# Antibody Fv design against Corynebacterium deoxyribose-phosphate aldolase

The target is deoxyribose-phosphate aldolase from Corynebacterium, possibly a single domain of it.

Target sequence: MREYLDPLDKPTLDGPVTVLPTHLPLTGEHVRCVVGYPLGASQTLVKAAEARLAVAMGATEVEYVPRREYLTDPSALLSEFIAIKESVSEEIPLGLRVRQGEEEAVREVPAAWVTVS

Starting Fv, numbered sequentially along each chain: VH: QVQLVQSGAEVKKPGSSVKVSCKASGYSIYDSFVSWVRQAPGQGLEYLGIIIQKFGFLNYNEKFKGRVTITADKSTSTAYMELSSLRSEDTAVYYCARMEIYISDSYNPDSVWGQGTMVTVSS VL: DVVMTQSPLSLPVTLGQPASISCRSSQSLFSPLGVNLLYWFQQRPGQSPRRLIYEGSNRDSGVPDRFSGSGSGTDFTLKISRVEAEDVGVYYCMQSFSLPITFGQGTKLEIK

The two are predicted to dock like this:
């Protein structure tokens, strides 16, 4: 998976890619869009709206950075996941992006994957 | 009218398995939490696990690790709990319940409990 | 696991008098989402449990207003302002802040 996490990057679609929302629209078979990057500081409903727009603009899967104050509250983590997952269709996989050492805090979230960066 | 109706009482031998069904009417089980709780005679309530099928969320109490399996069937709106390798201390009433475990400020469905299923484990 | 401790475990009460049940958790149940993930259940003899209070202080629909929940963080109280004969049963607190879900030991309310 090639990651384009600088807004000034120009993604090439010669394989699976991870992009920012402002790289969209794109057309490809495997376009992952990360919302809330890098800090997870966006309000949950804003992340959800951006995820929905990303799918409309060509994302085939979505990844989000969780609100950091939720990392000590598994119920809050699950609530944010559900809110974002509800905003995209059931067939769109939803993953998490966390920092090194945060993997255990999110273990109960039913994310399709966890990216550590 | 929202209800959870459970399967009937069972008598089992040690080492066998039991599978309790929990059928929802008046709502869809697919996008709701279904929890499983048991109560041994004269004792308190004990959590077994929880499922919400729509989001692929499933959790088991580690106390029962490897012995409890929880599933749901969207087409029949029925949840199931299977407890394997039964012991006499597993004799209890088993409940299914719709229990909220996360917060939504605009949505808090009524709590609903099944009638309970007595499982007796004896030789 | 979060340990839930109720007191008293047995509560004989005269009809028409108030009753109070305490629940203490081994860690704070207050969510950054602004609620306490603490619930109260009533189990009448021979019946399934029934939720009375959700999120610390909110009464479920159909629950009489003589029942009230209060507290925050680690200390919670269920109060019955005037005990009636139908209130006989066992009362449980429950937390959903952290998995596994855990219950208090139960408080058996009886009429003297």
């Amino acid at each position: 998976m090639r990651e384009y996490l600088d807004p000034l990057d120009k993604p090439t679609l010669d394989g699976p890619v991870t992009v920012l929302p402002t790289h969209l629209p794109l057309t490809g078979e495997h376009v992952r869009c990360v919302v809330g990057y890098p800090l997870g500081a966006s309000q949950t409903l804003v992340k959800a709206a951006e995820a929905r727009l990303a799918v409309a603009m060509g994302a085939t899967e979505v990844e989000y950075v969780p609100r950091r104050e939720y990392l000590t509250d598994p119920s809050a983590l699950l609530s944010e996941f559900i809110a974002i997952k509800e905003s995209v269709s059931e067939e769109i996989p939803l993953g998490l992006r966390v920092r090194q050492g945060e993997e255990e805090a999110v273990r109960e979230v039913p994310a399709a994957w966890v990216t550590v960066s | 009218q929202v209800q959870l109706v459970q399967s009937g009482a069972e008598v089992k031998k040690p080492g066998s398995s039991v599978k309790v069904s929990c059928k929802a009417s008046g709502y869809s089980i697919y996008d709701s939490f279904v929890s499983w709780v048991r109560q041994a005679p004269g004792q308190g309530l004990e959590y077994l696990g929880i499922i919400i099928q729509k989001f692929g969320f499933l959790n088991y109490n580690e106390k029962f690790k490897g012995r409890v399996t929880i599933t749901a069937d969207k087409s029949t709106s029925t949840a199931y709990m299977e407890l394997s390798s039964l012991r006499s201390e597993d004799t209890a009433v088993y409940y299914c319940a719709r229990m909220e475990i996360y917060i939504s400020d605009s949505y808090n469905p009524d709590s609903v409990w099944g009638q309970g299923t007595m499982v007796t484990v004896s030789s | 696991d979060v340990v839930m401790t109720q007191s008293p475990l047995s509560l004989p009460v005269t009809l028409g008098q108030p009753a109070s049940i305490s629940c203490r958790s081994s860690q704070s149940l207050f969510s950054p989402l602004g609620v306490n993930l603490l619930y109260w259940f009533q189990q009448r003899p021979g019946q399934s449990p029934r939720r009375l209070i959700y999120e610390g202080s909110n009464r479920d629909s159909g629950v009489p207003d003589r029942f009230s929940g209060s507290g925050s963080g680690t200390d919670f109280t269920l109060k019955i302002s005037r005990v009636e004969a139908e209130d006989v049963g066992v009362y449980y607190c429950m937390q959903s802040f952290s998995l596994p879900i855990t219950f208090g030991q139960g408080t058996k309310l009886e009429i003297k």

All structures and outcomes described here are computational predictions of the binding interface, and none is measured.

## The heavy-chain CDR-H3 and the light-chain loops

The first round makes the heavy-chain replacement D105P in CDR-H3, and predicted binding is weaker than for the starting design, which remains the reference. Asp105 has no consistent contact with the target, yet the proline variant cannot be placed reliably. Proline removes a charge and restricts the backbone, so it may disturb the loop's shape.

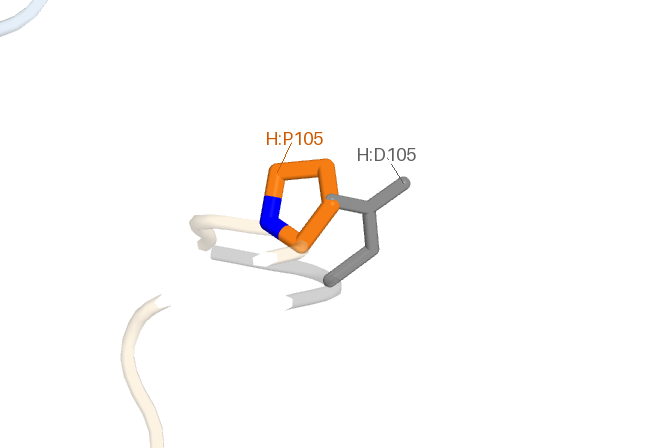
Heavy-chain D105P, with no target residue near enough to draw; close-ups show the old side chain in gray, the new in orange and target residues in blue. Dashes in these pictures mark polar contacts in a single prediction; some don't hold up in repeat predictions, and the text doesn't count them.

In round 2, light-chain F97Y in CDR-L3 is computed to be unfavorable. Phe97 rests against target Asp73, whereas the tyrosine variant has no dependable binding geometry. The added hydroxyl may be hard to accommodate there.

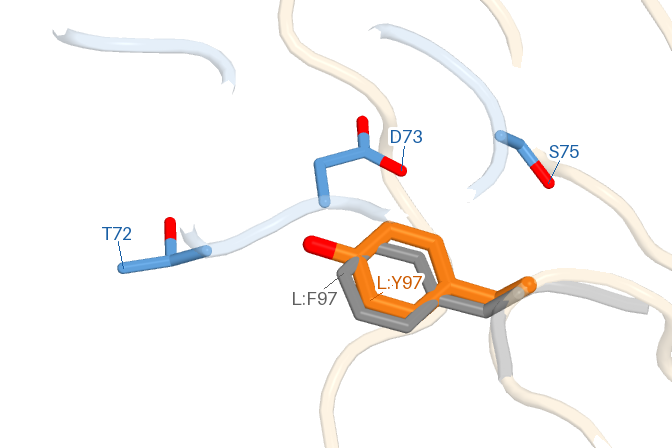
Light-chain F97Y beside target Thr72, Asp73 and Ser75.

Round 3 introduces light-chain L33W in CDR-L1 and gives a far poorer predicted binder. Leu33 lies against target Tyr70 and Ala76, and with tryptophan the arrangement of the complex becomes uncertain. The indole is probably too bulky for the space leucine occupies.

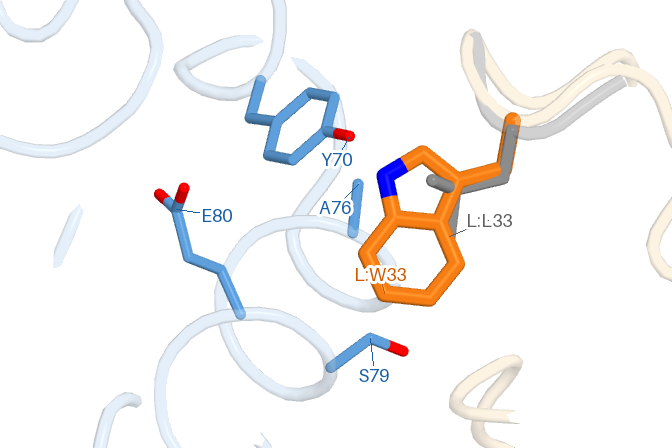
Light-chain L33W, laid onto the reference pose, with target Tyr70, Ala76, Ser79 and Glu80.

Light-chain S98A, in CDR-L3, is predicted to boost binding in round 4, and this variant becomes the reference. Neither serine nor alanine keeps a steady hold on the target, so the contacts do not explain the gain.

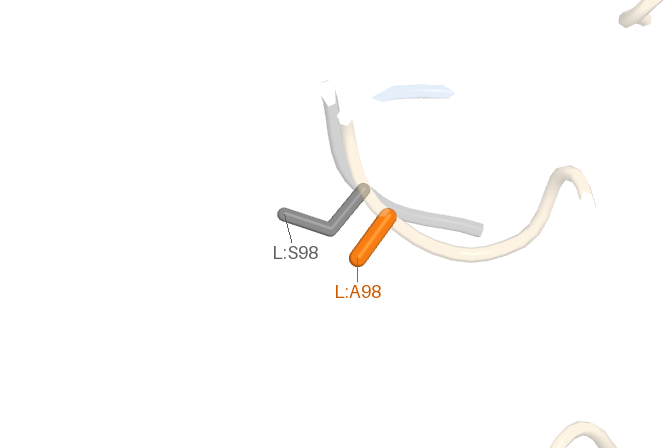
Light-chain S98A, with no target residue near enough to draw.

## The heavy-chain loops

With heavy-chain F57L in CDR-H2, round 5 yields much weaker predicted binding. Phe57 spans target Leu78, Glu108 and Pro110, but no convincing complex emerges with leucine. As both side chains are hydrophobic, the reach and flat face of the ring seem to matter.

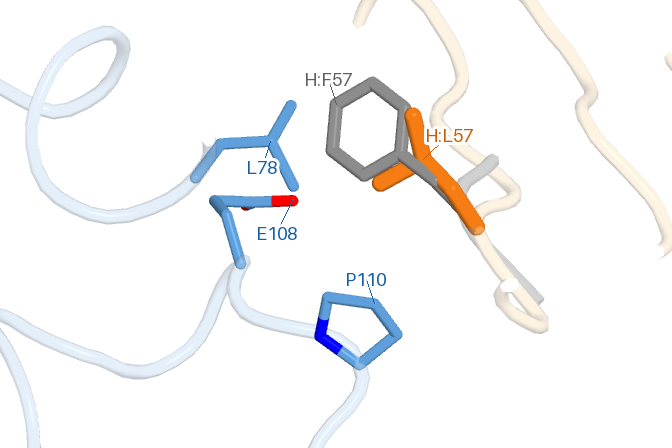
Heavy-chain F57L among target Leu78, Glu108 and Pro110.

Round 6, heavy-chain F55Y in the same loop, leaves predicted binding about the same, and the reference keeps Phe55. Either ring lies along target Ile82, Lys85 and Glu86, and tyrosine adds a hydrogen bond to Glu86. That bond may only repay the cost of taking its polar partners out of water.

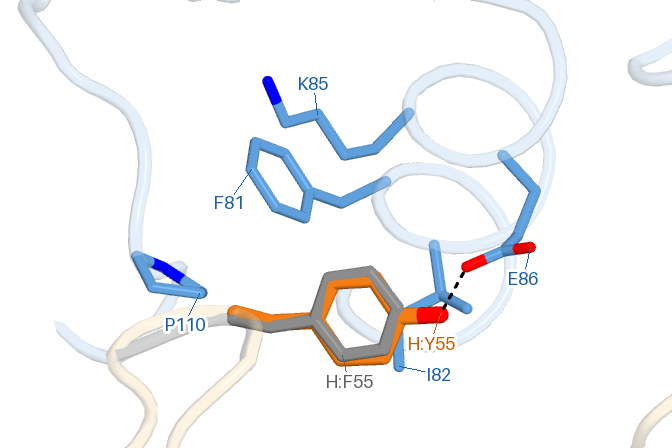
Heavy-chain F55Y with target Phe81, Ile82, Lys85, Glu86 and Pro110.

Round 7 repeats heavy-chain D105P, now alongside light-chain Ala98, and it is again computed to be unfavorable. Neither residue at position 105 engages the target consistently, although heavy-chain Ile101 gains packing against target Leu78. The contacts leave the loss unexplained, and an effect on the loop itself remains plausible.

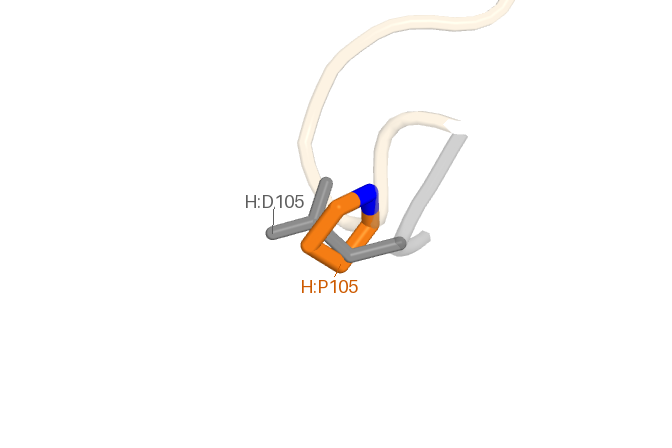
Heavy-chain D105P, with no target residue within drawing distance.

Heavy-chain Y30K, the CDR-H1 replacement of round 8, is predicted to diminish binding sharply. Tyr30 both leans on target Glu90 and forms a hydrogen bond with it. Lysine could in principle pair with that carboxylate, but the variant finds no reliable placement, suggesting that opposite charge is no substitute for a rigid ring bearing a hydroxyl.

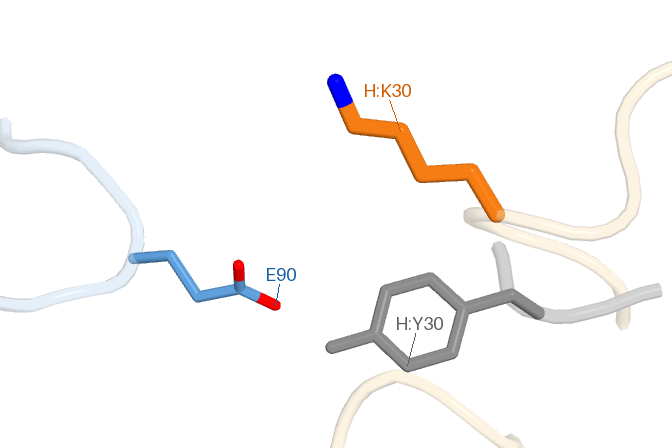
Heavy-chain Y30K, laid onto the reference pose, with target Glu90.

Round 9 shortens a CDR-H3 side chain through heavy-chain I101V, producing a poorer predicted binder. Ile101 only grazes target Ser75 and Leu78 in the reference. Val101 makes a backbone hydrogen bond to Ser75, while heavy-chain Ile103 loses its backbone bond to target Ser79. The smaller side chain may therefore change how the loop sits along this helix.

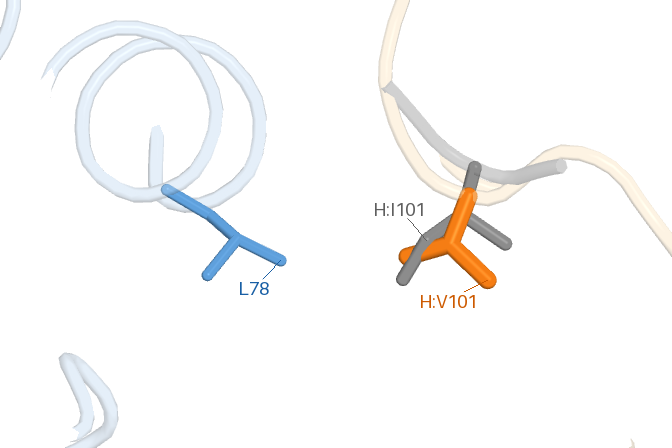
Heavy-chain I101V next to target Leu78.

## The surface around target Asp73 and Leu78

In round 10, light-chain P32N in CDR-L1 makes predicted binding much stronger and is carried into the reference. Pro32 simply packs against target Glu69, Tyr70 and Asp73. Asn32 keeps the Tyr70 contact, forms a hydrogen bond to the Glu69 backbone, and bonds to Asp73 through both side chain and backbone. Nearby, light-chain Phe97 gains contact with target Pro74, and light-chain Leu33 loses contact with target Tyr70.

Proline has no backbone NH and no polar side chain, whereas asparagine can donate hydrogen bonds from both. The gain probably comes from supplying donors to a patch rich in oxygen acceptors.

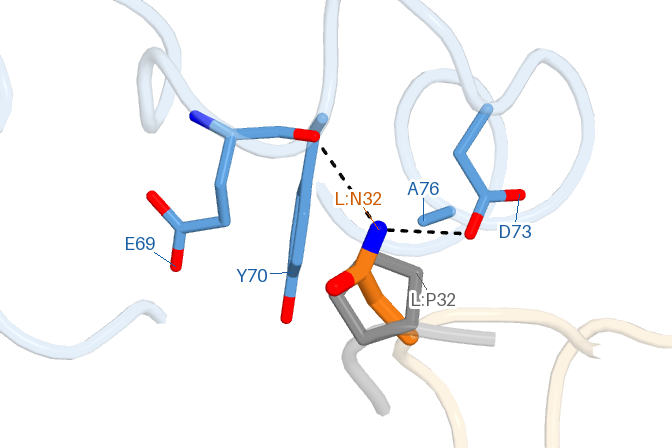
Light-chain P32N with target Glu69, Tyr70, Asp73 and Ala76.

Round 11 combines heavy-chain F57S with light-chain A98M, and the pair is computed to be unfavorable. Ser57 still meets target Pro110 but gives up Leu78, while Met98 settles against target Pro74, which alanine hardly reaches. Heavy-chain Tyr102 gains packing with target Leu78 and Ile82; heavy-chain Ile103 loses Ile82, and light-chain Leu33 loses target Ser79. Round 5 makes removal of the Phe57 ring a plausible cause, but the effects of these replacements cannot be separated.

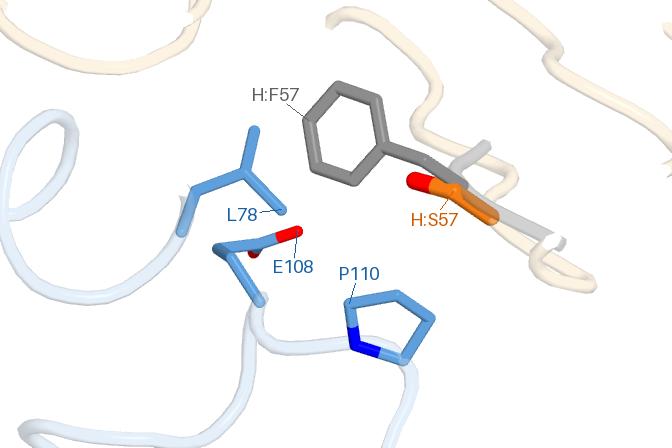
Heavy-chain F57S with target Leu78, Glu108 and Pro110.

Predicted binding is weaker with light-chain F97L in round 12. Phe97 covers target Asp73 and Pro74, whereas leucine only brushes these residues and Ser75. Heavy-chain Ile103 also loses its packing with target Ile82. Together with the tyrosine result, this suggests that the site suits an aromatic ring without a polar tip.

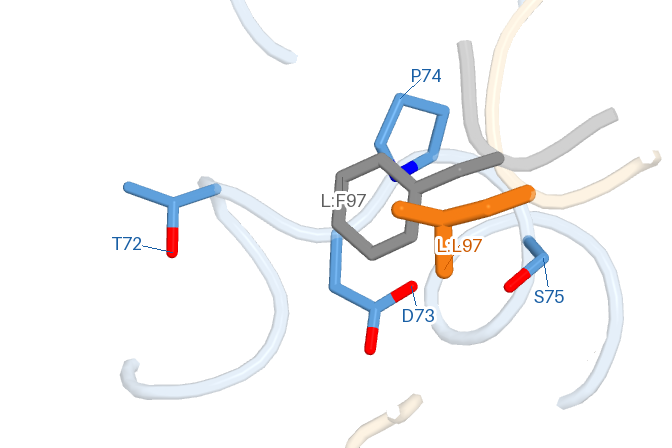
Light-chain F97L beside target Thr72, Asp73, Pro74 and Ser75.

## The target helix from Ser75 to Glu86

Round 13 pairs heavy-chain F55Y with heavy-chain Y102F, giving a better predicted binder that becomes the reference. Tyr55 retains the packing with target Ile82, Lys85 and Glu86 and adds a hydrogen bond to Glu86. In CDR-H3, Tyr102 only skims target Ser75, but Phe102 lies against Leu78 and Ser79. Heavy-chain Phe33 also gains contact with Leu78.

Some contacts disappear: heavy-chain Ile103 loses its backbone bond to target Ser79 and its packing with Ile82, and light-chain Phe97 no longer packs against target Pro74. Because F55Y alone is neutral in round 6, Y102F or the combination may be responsible. However, that round has a different reference, and Y102F is not tested alone.

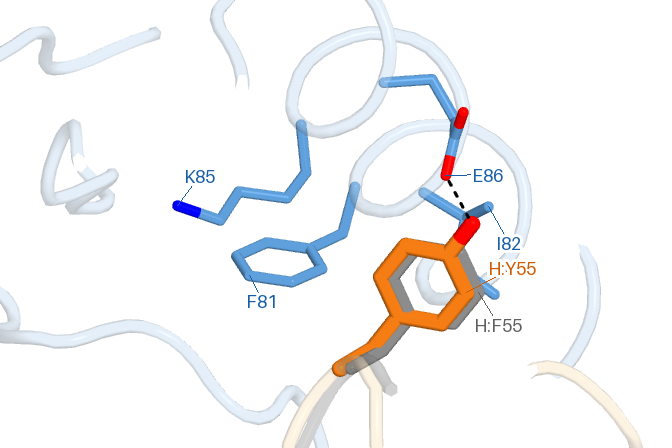
Heavy-chain F55Y with target Phe81, Ile82, Lys85 and Glu86.

Heavy-chain F102H is computed to be roughly neutral in round 14, so Phe102 stays. Histidine gives up the packing with target Leu78 and Ser79 and makes only glancing contact with Ser75. Elsewhere in the heavy chain, Ile103 recovers its backbone bond to target Ser79 and its contact with target Ile82, Phe57 gains target Glu108, and Tyr30 loses packing with target Glu90. These shifts may offset one another, which suggests that close packing by residue 102 is dispensable.

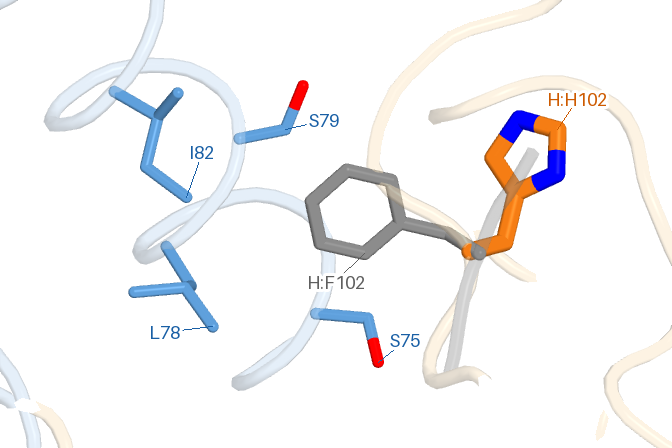
Heavy-chain F102H with target Ser75, Leu78, Ser79 and Ile82.

## The light-chain CDR-L1 loop

Round 15, light-chain L33I, is predicted to diminish binding. Leu33 now reaches target Ser75, Ala76 and Ser79, of which isoleucine keeps only Ala76. The isomers are the same size, so branching closer to the backbone appears to fit this helical surface less well.

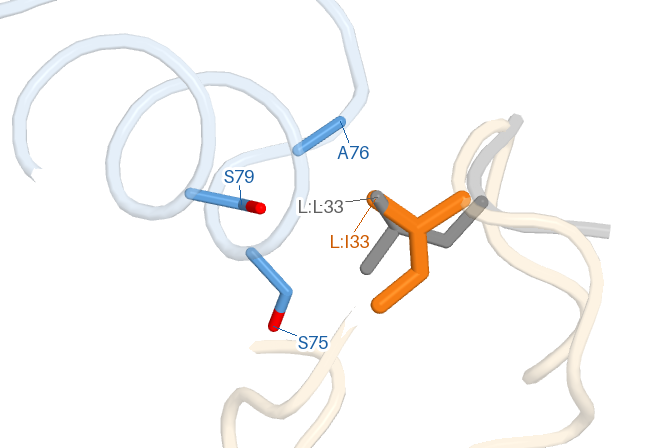
Light-chain L33I with target Ser75, Ala76 and Ser79.

In round 16, light-chain S31E gives a far poorer predicted binder. Ser31 forms a hydrogen bond with target Asp73, and the glutamate variant cannot be positioned with confidence. The likely reason is that a small donor gives way to a longer, negatively charged side chain that Asp73 repels.

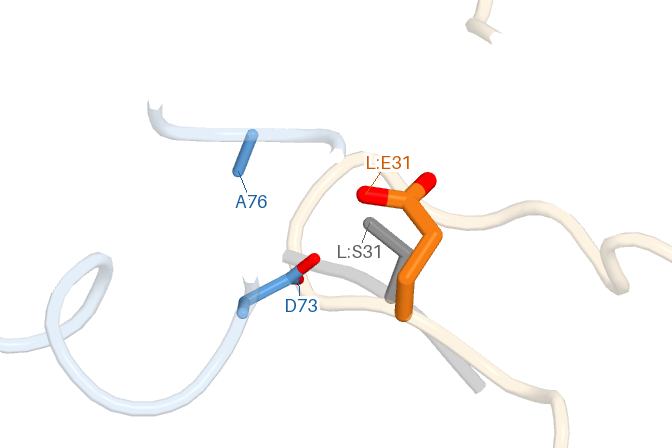
Light-chain S31E beside target Asp73 and Ala76.

## The interface as a whole

The best design is the reference from round 13, carrying heavy-chain F55Y and Y102F and light-chain P32N and S98A. Its predicted binding is much stronger than that of the starting Fv, and its interface is modelled with confidence.

Final Fv: VH: QVQLVQSGAEVKKPGSSVKVSCKASGYSIYDSFVSWVRQAPGQGLEYLGIIIQKYGFLNYNEKFKGRVTITADKSTSTAYMELSSLRSEDTAVYYCARMEIFISDSYNPDSVWGQGTMVTVSS VL: DVVMTQSPLSLPVTLGQPASISCRSSQSLFSNLGVNLLYWFQQRPGQSPRRLIYEGSNRDSGVPDRFSGSGSGTDFTLKISRVEAEDVGVYYCMQSFALPITFGQGTKLEIK

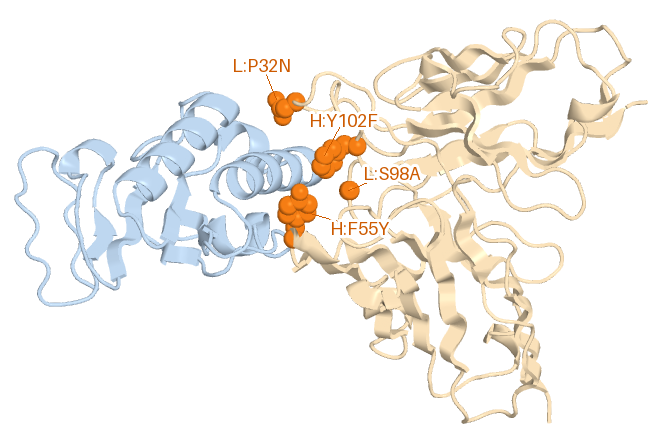
The whole final complex, with the target in pale blue, the binder in pale orange and the side chains that differ from the start as orange spheres.

Around target Glu69 and Asp73, the predictions favor small, neutral hydrogen-bond donors, supplied by light-chain Ser31 and Asn32. Beside them, they favor hydrophobic side chains of particular shape: light-chain Leu33 against target Ala76 and its neighbors, and light-chain Phe97 against target Asp73.

On the heavy chain, the predictions favor aromatic rings: Phe57 across target Leu78 and Pro110, Tyr30 at target Glu90, and tyrosine or phenylalanine at position 55 along target Ile82, Lys85 and Glu86. Position 102 accepts phenylalanine or histidine. Heavy-chain Lys54 forms a salt bridge with target Glu86, and heavy-chain Asn59 a hydrogen bond with target Glu108, although no round tests either.

The predictions argue against an acidic residue at light-chain 31, tryptophan or isoleucine at light-chain 33, and tyrosine or leucine at light-chain 97. In the heavy chain, they disfavor removing the rings at 30 and 57, shortening Ile101, and placing proline at 105, even though that position makes no lasting contact with the target.